# Fitting a nanobody to a loop on a DUF488 protein

How do you grip a loop in which greasy side chains sit right beside acidic ones? That was the problem posed by this site on a bacterial DUF488 domain-containing protein. Leucines and a phenylalanine offered surface to bury, but nearby carboxylates and helical arginines needed water or polar partners. The structures and binding effects described here, however plausible, were computed rather than measured.

Target: MIYTIGHSSHEPDALLTLLRRHGVTAVADVRSQPYSRRFPHYSRKALKGWLQEQGIAYVFLGRELGGRSADPDHYDETGRVDYGKLAASEPFRSGIDRLRQGMAAYRIALLCAERDPLDCHRGLLIAPRLQEAGVEVGHILADGGLEPHRQTEERLLSLLGLADDLFGEPRAQRLMLAYRRRAEEAAYRKPTGGRP

Starting nanobody: QVQLVESGGGLVQAGGSLRLSCAASGITFRINAMGWYRQAPGKERELVAGIYIKSGITYYADSVKGRFTISRDNAKNTVYLQMNSLKPEDTAVYYCAAMVKIRTIQEYWGQGTQVTVSS

This is the structural model for those sequences.
């Protein structure tokens, strides 16, 4: 199983408690911009050092598995990143392979900022691709619980009013539409005239 | 009780346009989806277009894709069907439906509005 977690506004000790509760031994940082001006302890260098002091391995995979891209072809005409194009990219496939190899030695948690996986590429991009590769995914919640990604998918359908088949559409098609619709709201979009 | 009232039907020449409206009243709970169905003489009722009210996600039958557009005005509890490039084959009674999940899916239907497309 691959775990995921959002650092949100958690104090460092609260984050550590959540990681240890689920037996996490390695953190894979999947943020394209691994910096937090509001929470400087979650900037890449500080976080790496602190996790290593706690006996937790750290790897930066934001280049491979991040929710942004340096390739302009990975964006649509409105400037929003296209998760389908990211998932098909060679860096992304390499990042997935690296996670699968690391699972042999580590209990891995993917780290990003957002509390809800449905607001983050970890839930809308990485988790569904891991499931397609035969890897189970569990999201560590702020209350210490674990939400299996299959349950996250049911929550996504309910959020969008697609839990029931009202027009003769198979669940797989409704889920694909739900991912697409949610990504239109949550995926990174280049701001007009600058970065967010 | 829930009532659905269709309007905007009529006679139009092929290639023309019509806009159907369906106003829902008597609603005490959230509608999950609304849709347009049609039934031509001697044929079974078929789904034409649907919209999931919460998300705005739409569905279209293959026969109307690119020609018909469903839309909503949630403030008025109203859905519209814009029908462009009409063909004689589009001639039917058009029904509005609203779908509500309480414990099971409950369907509410309008009385229908006639659309006739002359060649």
């Amino acid at each position: 199983m691959i775990y995921t977690i959002g650092h949100s506004s958690h104090e460092p000790d609260a984050l550590l408690t959540l990681l240890r509760r689920h037996g996490v031994t390695a953190v894979a940082d999947v943020r394209s911009q691994p910096y937090s001006r509001r929470f400087p302890h979650y900037s890449r260098k500080a976080l790496k050092g602190w996790l290593q002091e706690q006996g937790i391995a750290y790897v930066f995979l934001g280049r491979e598995l991040g929710g942004r891209s340096a390739d302009p072809d990975h964006y649509d005409e409105t400037g929003r990143v296209d998760y389908g194009k990211l998932a098909a990219s060679e860096p992304f496939r390499s990042g997935i392979d690296r996670l699968r190899q690391g699972m042999a030695a580590y209990r891995i948690a993917l780290l990003c900022a957002e509390r809800d996986p449905l607001d983050c590429h970890r839930g809308l991009l990485i988790a569904p691709r891991l499931q397609e590769a035969g890897v189970e995914v569990g999201h560590i919640l702020a209350d210490g619980g674990l939400e299996p990604h299959r349950q996250t998918e049911e929550r996504l359908l309910s959020l969008l009013g697609l839990a029931d088949d009202l027009f003769g559409e198979p669940r797989a098609q409704r889920l694909m539409l739900a991912y697409r619709r949610r990504a239109e709201e949550a995926a990174y979009r280049k701001p007009t005239g600058g970065r967010p | 009780q829930v009532q659905l009232v269709e309007s905007g039907g009529g006679l139009v020449q092929a290639g023309g346009s019509l806009r159907l409206s369906c106003a829902a009243s008597g609603i005490t709970f959230r509608i999950n989806a609304m849709g347009w169905y049609r039934q031509a003489p001697g044929k079974e009722r078929e789904l034409v277009a649907g919209i999931y009210i919460k998300s705005g996600i739409t569905y279209y039958a293959d026969s109307v894709k690119g020609r018909f557009t469903i839309s909503r005005d949630n403030a008025k509890n109203t859905v519209y069907l814009q029908m462009n490039s009409l063909k004689p084959e589009d001639t039917a009674v058009y029904y509005c439906a609203a779908m509500v999940k309480i414990r099971t899916i409950q369907e509410y239907w309008g009385q229908g509005t006639q659309v006739t497309v002359s060649s």

Numbering is sequential along each chain, with no antibody scheme. Every residue mentioned from 158 upward belongs to the target, and the rest belong to the binder.

Initially, binder A33, L47, Y52, Y59 and M99 surrounded target F167, several also touching L166. In CDR2, K54 and S55 hydrogen-bonded to helical backbone, while K101 in CDR3 formed a salt bridge with D164. Each candidate was made from the running best and compared with it.

## S55Y/I57R

S55Y/I57R in CDR2 gave a poorer predicted binder, and the starting design stayed. S55 had hydrogen-bonded to the backbone of target L160, while I57 lay against L162 and L177. The candidate could not be placed reliably, so its contacts were unknown. Losing the serine bond or pushing a charge toward leucines might have been responsible.

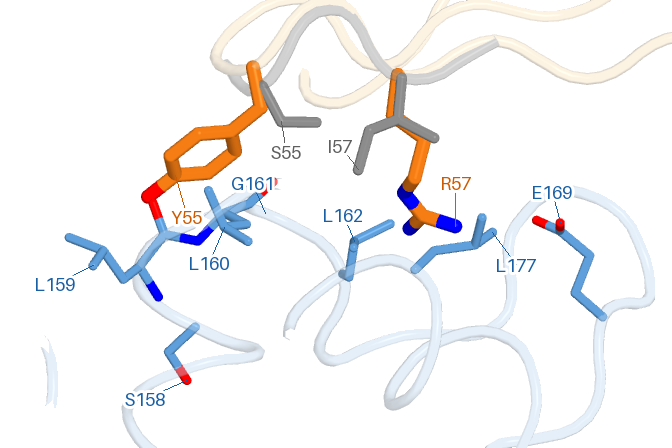
S55Y/I57R overlaid on the earlier design's pose near target L160, L162 and L177, with old side chains gray, new ones orange and target residues blue. Here and below, any dashes link polar atoms that lie close in one sampled model; the text follows the consensus of the predictions, so the two can differ.

## A33T/K101L

A33T/K101L was predicted to weaken binding greatly and was dropped. A33 in CDR1 had nestled against target L166 and F167, where a branched threonine might have lacked room. Leucine at 101 could not reproduce the salt bridge to D164. With no dependable model of the complex, either explanation remained possible.

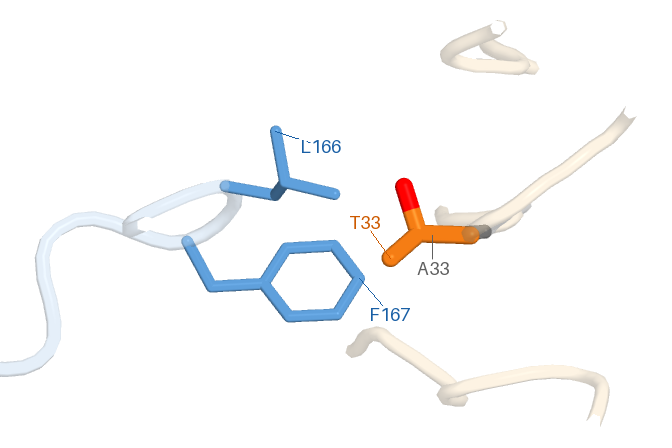
A33T beside target L166 and F167.

## M99Y/E107K

The CDR3 pair M99Y/E107K was expected to help, and became the running best. Y99 kept methionine's contacts with target L166 and F167 and added a hydrogen bond to the L166 backbone. Tyrosine plausibly suited a spot with both greasy side chains and an accessible peptide group.

Residue 107 had no lasting target contact in either form, although its charge reversal could have contributed. The gain came despite losing A33's contact with L166, Y52's hydrogen bond to E169 and K101's packing on D164.

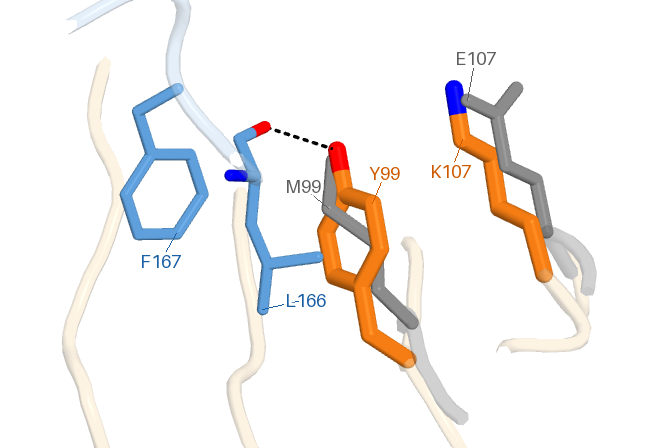
M99Y/E107K, shown with target L166 and F167.

## Y99K/I105F

With Y99K/I105F, the nanobody became a much poorer predicted binder, so neither replacement was kept. Y99 had covered target L166 and F167, and I105 had rested on D164 and L166. No trustworthy complex emerged. Trading a ring for a charge beside that hydrophobic pair seemed a likely cost, though the larger residue at 105 could also have interfered.

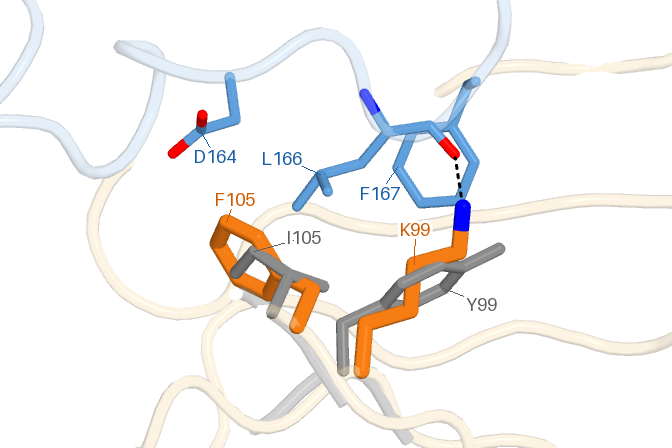
Y99K/I105F near target D164, L166 and F167.

## M34E/G56D

M34E/G56D was predicted to strengthen binding, and both replacements were carried forward. Residue 34 in CDR1 only grazed target F167 before and after, and residue 56 in CDR2 made no persistent contact either way. The contacts did not explain the gain.

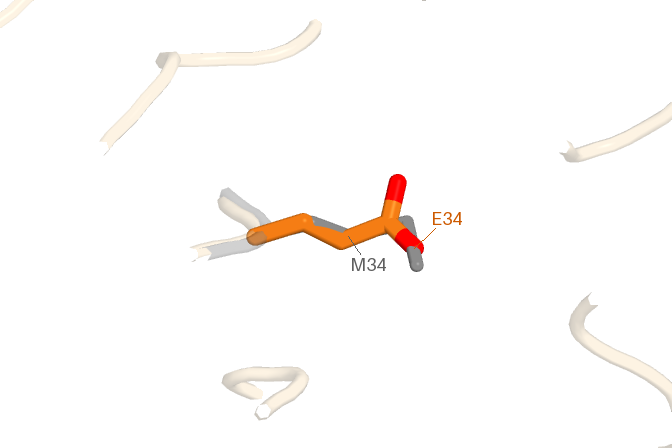
M34E, with no target residue near enough to draw.

## S55R/I105P

S55R/I105P was expected to hurt badly and was discarded. R55 gave up serine's hydrogen bond to target L160 and formed a salt bridge with E185, though close to the positive R182. P105 lost isoleucine's packing on D164 and barely reached L166. Elsewhere, Y52 regained its bond to E169, I57 touched L160 and K101 packed on D164, while Y59 left F167.

Proline removes a backbone NH and restricts loop shape, making it a reasonable suspect, but the pair did not separate the two effects.

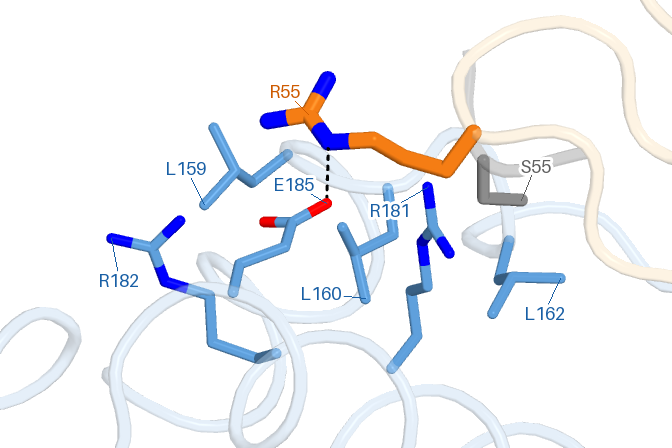
S55R among target L160, R181, R182 and E185.

## G50Y/S55G

Changing CDR2 with G50Y/S55G gave a far poorer predicted binder, leaving the running best unchanged. Where glycine had scarcely touched target F167, Y50 packed on F167 and E169 and hydrogen-bonded to the latter. G55 made backbone bonds to L160 and R181 but lost serine's packing on L160.

Although K54, I57 and K101 gained contacts, Y59 lost both F167 and E169. The new ring may simply have displaced an existing one, and glycine may have loosened the loop.

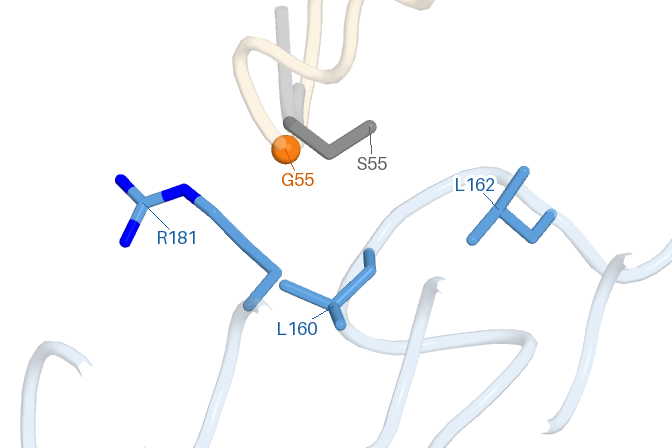
S55G near target L160, L162 and R181.

## Y52N/I57V

Y52N/I57V was predicted to weaken binding sharply and was set aside. Y52 had spanned target G161, L162, L166 and F167, whereas asparagine only skimmed the loop. V57 retained L162 but lost isoleucine's reach to L177 and R181. Shrinking both side chains probably left this largely nonpolar surface poorly covered.

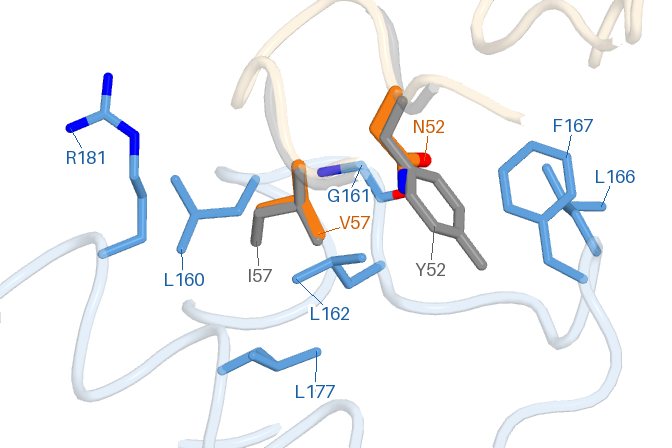
Y52N/I57V facing target L162, L166, F167, L177 and R181.

## Y52K/Y59H

Y52K/Y59H, too, was a much poorer predicted binder and went no further. Both tyrosines had touched target F167, with Y59 also lying against E169. The candidate's position on the target was too uncertain to read contacts from. Lysine, like asparagine, lacked the broad aromatic face that seemed to suit position 52, though histidine's share of the loss was unknown.

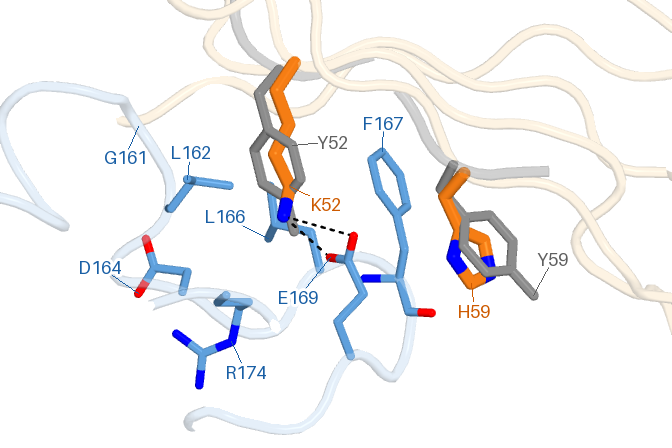
Y52K/Y59H around target L162, L166, F167 and E169.

## I51T/S55M

A large loss was predicted for I51T/S55M, which was expected to hurt and was not retained. Binder residue 51 remained at the fringe of target F167. M55 packed on L160, L162 and R181, but both hydrogen bonds made by residue 55 disappeared. Greasy contact may have been poor compensation for those bonds, or threonine may have disturbed the support beneath CDR2.

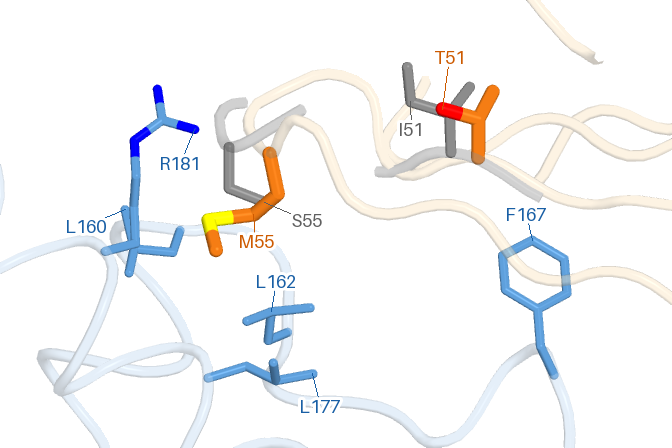
I51T/S55M with target L160, L162, F167 and R181.

## K54T/I105Y

K54T/I105Y was predicted to weaken binding substantially, so the running best stood. K54 had lain across target L160 and G161, while the shorter threonine reached only L160. Y105 touched D164 and L166, just as isoleucine had. Such modest contact changes did not account well for so large a loss.

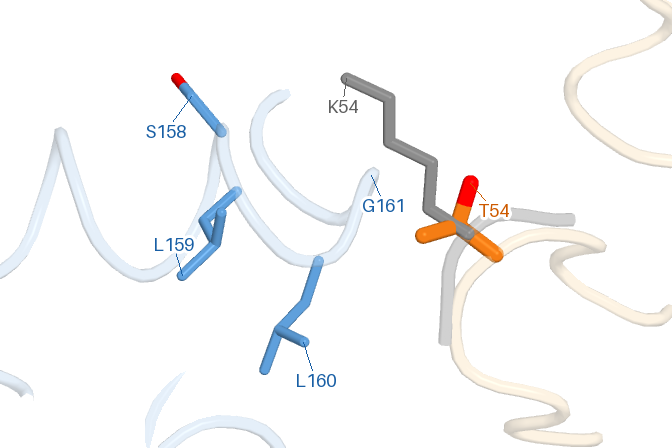
K54T beside target L160 and G161.

## A33G/S55R

A33G/S55R produced a better predicted binder and took over as the running best. G33 gave up alanine's contact with target F167 and only brushed L166. R55 lost the serine bond to L160 but packed along L160, R181 and E185, kept its backbone bond to R181 and formed a salt bridge with E185, despite nearby R181 and R182.

Y52 gained hydrogen bonds to E169 and the L166 backbone, and K54 gained one to the S158 backbone, while I57 lost L177. Removing the methyl at 33 may have let the target loop settle differently. Arginine's different fate here cast more suspicion on its earlier partner, I105P.

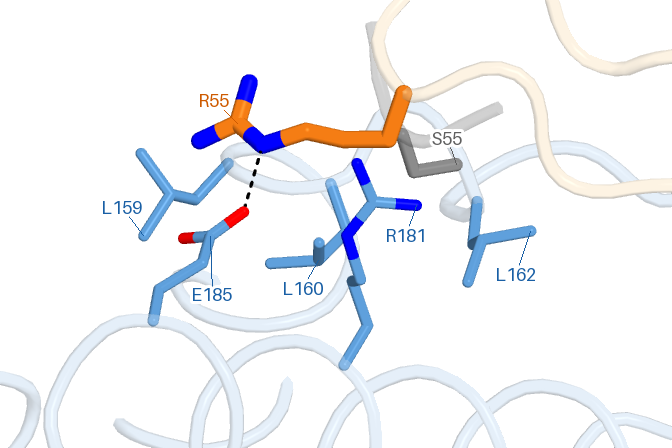
S55R alongside target L160, R181 and E185.

## E34M/I105P

E34M/I105P was expected to hurt and was left behind. Residue 34 stayed marginal to target F167, but P105 lost steady contact with the target, where isoleucine had covered D164 and L166. R55 also stopped packing on R181. Both proline candidates had now lost ground, consistent with a cost to uncovering this edge of the site.

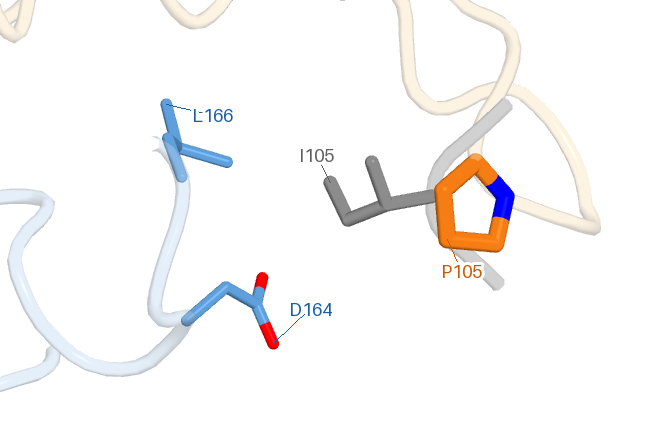
I105P near target D164 and L166.

## N32Q/I105V

N32Q/I105V left predicted binding essentially unchanged, and the running best stayed. N32 in CDR1 had lightly touched target D164 and L166, and glutamine grazed only L166. V105 preserved both of isoleucine's contacts, suggesting that a smaller branched side chain was enough here.

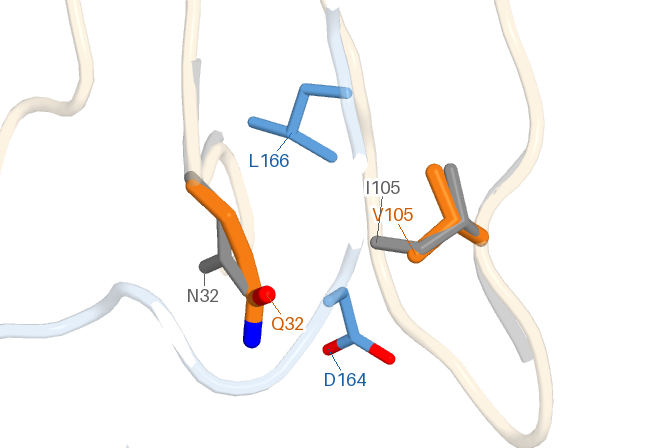
N32Q/I105V beside target D164 and L166.

## E34D/Y59H

E34D/Y59H was neither a better nor a poorer predicted binder, and was not adopted. The shorter acid at 34 still hardly touched target F167. H59 maintained the packing on F167 and E169 and added a hydrogen bond to E169, without a net benefit. This tolerance pointed toward Y52K as the likelier problem in Y52K/Y59H, although the backgrounds differed.

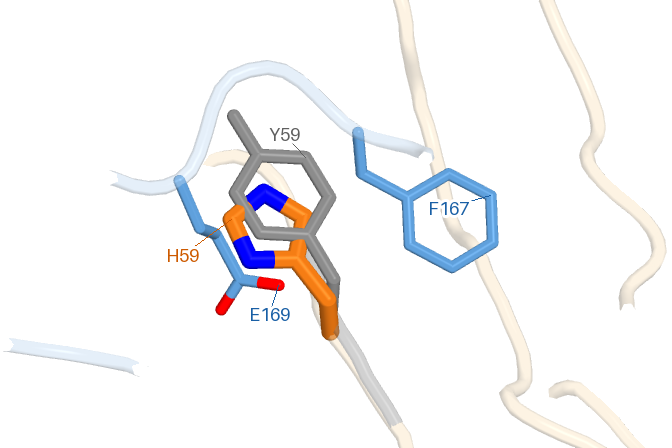
Y59H against target F167 and E169.

## R55W/I57W

Introducing R55W/I57W was predicted to weaken binding severely, and the candidate was rejected. R55 had paired with target E185, and I57 had fitted against L162 and R181. No reliable binding arrangement was found. Tryptophan could not supply the salt bridge, and two bulky rings may have crowded the junction of the target's loop and helices.

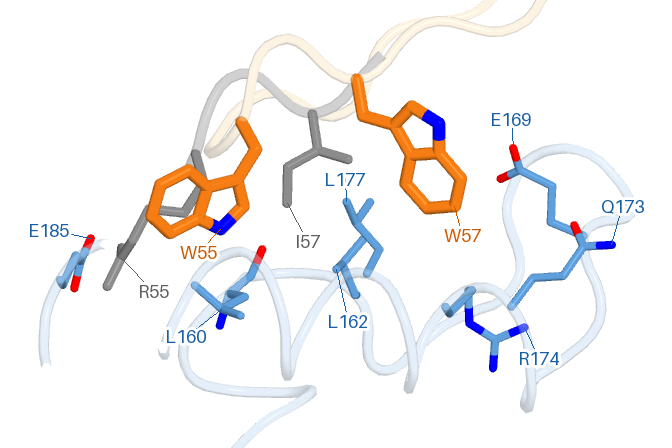
R55W/I57W near target L160, L162, L177 and E185.

## R55K/Y59A

R55K/Y59A was expected neither to help nor to hurt appreciably, so the running best remained. K55 preserved the salt bridge to target E185, the packing on L160 and the backbone bond to R181. A59 barely reached F167 and E169. I57 gained L160 and L177, while Y52 lost its bond to L166 and K54 lost packing on L159 and L160.

Lysine apparently could stand in for arginine, and the ring at 59 seemed dispensable here, although opposing effects might have cancelled.

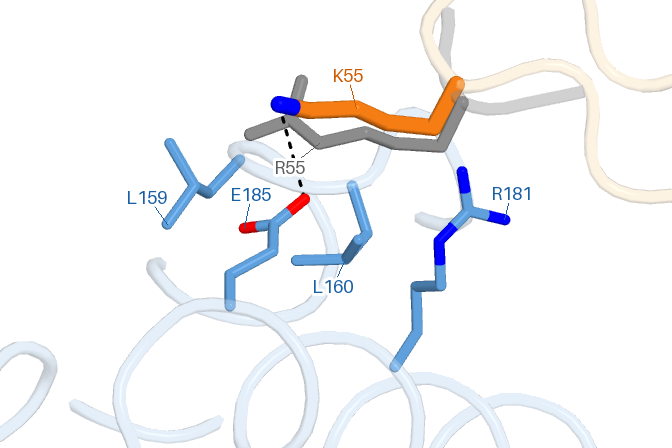
R55K with target L160, R181 and E185.

## N32I/E34M

N32I/E34M was a better predicted binder and became the running best. I32 packed on target L166, which asparagine had only brushed, and I57 gained contact with L160. Restoring methionine at 34 left its faint contact with F167 unchanged. A nonpolar side chain meeting a leucine offered the simplest explanation, though N32I was never tested alone.

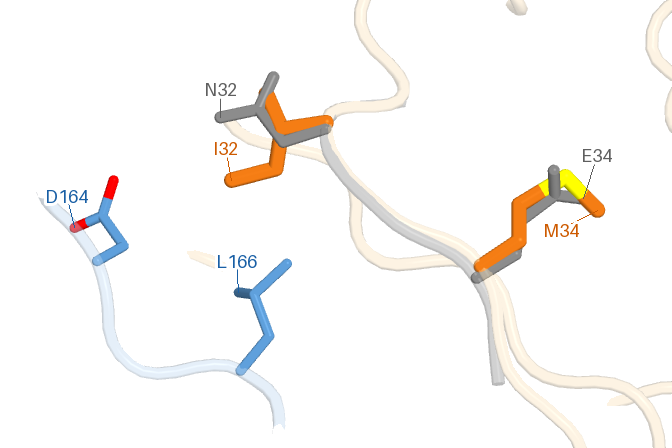
N32I/E34M near target D164 and L166.

## The overall best design

That last candidate was the overall best, a far better predicted binder than the start, with a confidently modelled interface. It carried N32I/A33G/S55R/G56D/M99Y/E107K.

Final nanobody: QVQLVESGGGLVQAGGSLRLSCAASGITFRIIGMGWYRQAPGKERELVAGIYIKRDITYYADSVKGRFTISRDNAKNTVYLQMNSLKPEDTAVYYCAAYVKIRTIQKYWGQGTQVTVSS

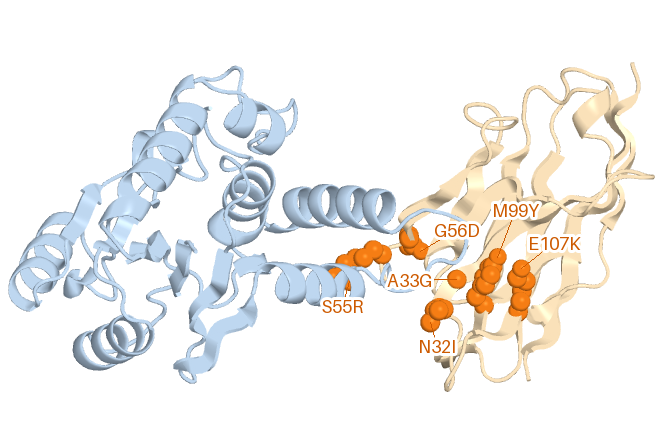
The final complex, with the target pale blue, the binder pale orange and side chains that differ from the start as orange spheres.

## What this target wanted from a binder

The predictions favored hydrophobic coverage of target L162, L166 and F167, combined with hydrogen bonds to the loop's backbone. Binder Y52 and Y99 provided both. Aliphatic side chains completed the cover: I32 on L166, L47 on F167, I57 on L160 and L162, and isoleucine or valine at 105. Position 33 was small in every favored design, while 59 tolerated histidine or alanine.

Around the rim, the predictions favored long, positive side chains: arginine or lysine at 55 for target E185, K101 for D164, and K54 along the end of the helix at S158 to L160. D56 and K107 arrived in improved candidates but had no clear interface role.

Since replacements came in pairs, the warnings were tentative. The predictions disfavored candidates that removed the ring at 52 or 99, put proline or an aromatic at 105, added bulk at 33 or 50, or placed large rings at 55 and 57. Extra contacts were no guarantee of better predicted binding when established packing or hydrogen bonds were lost along the way.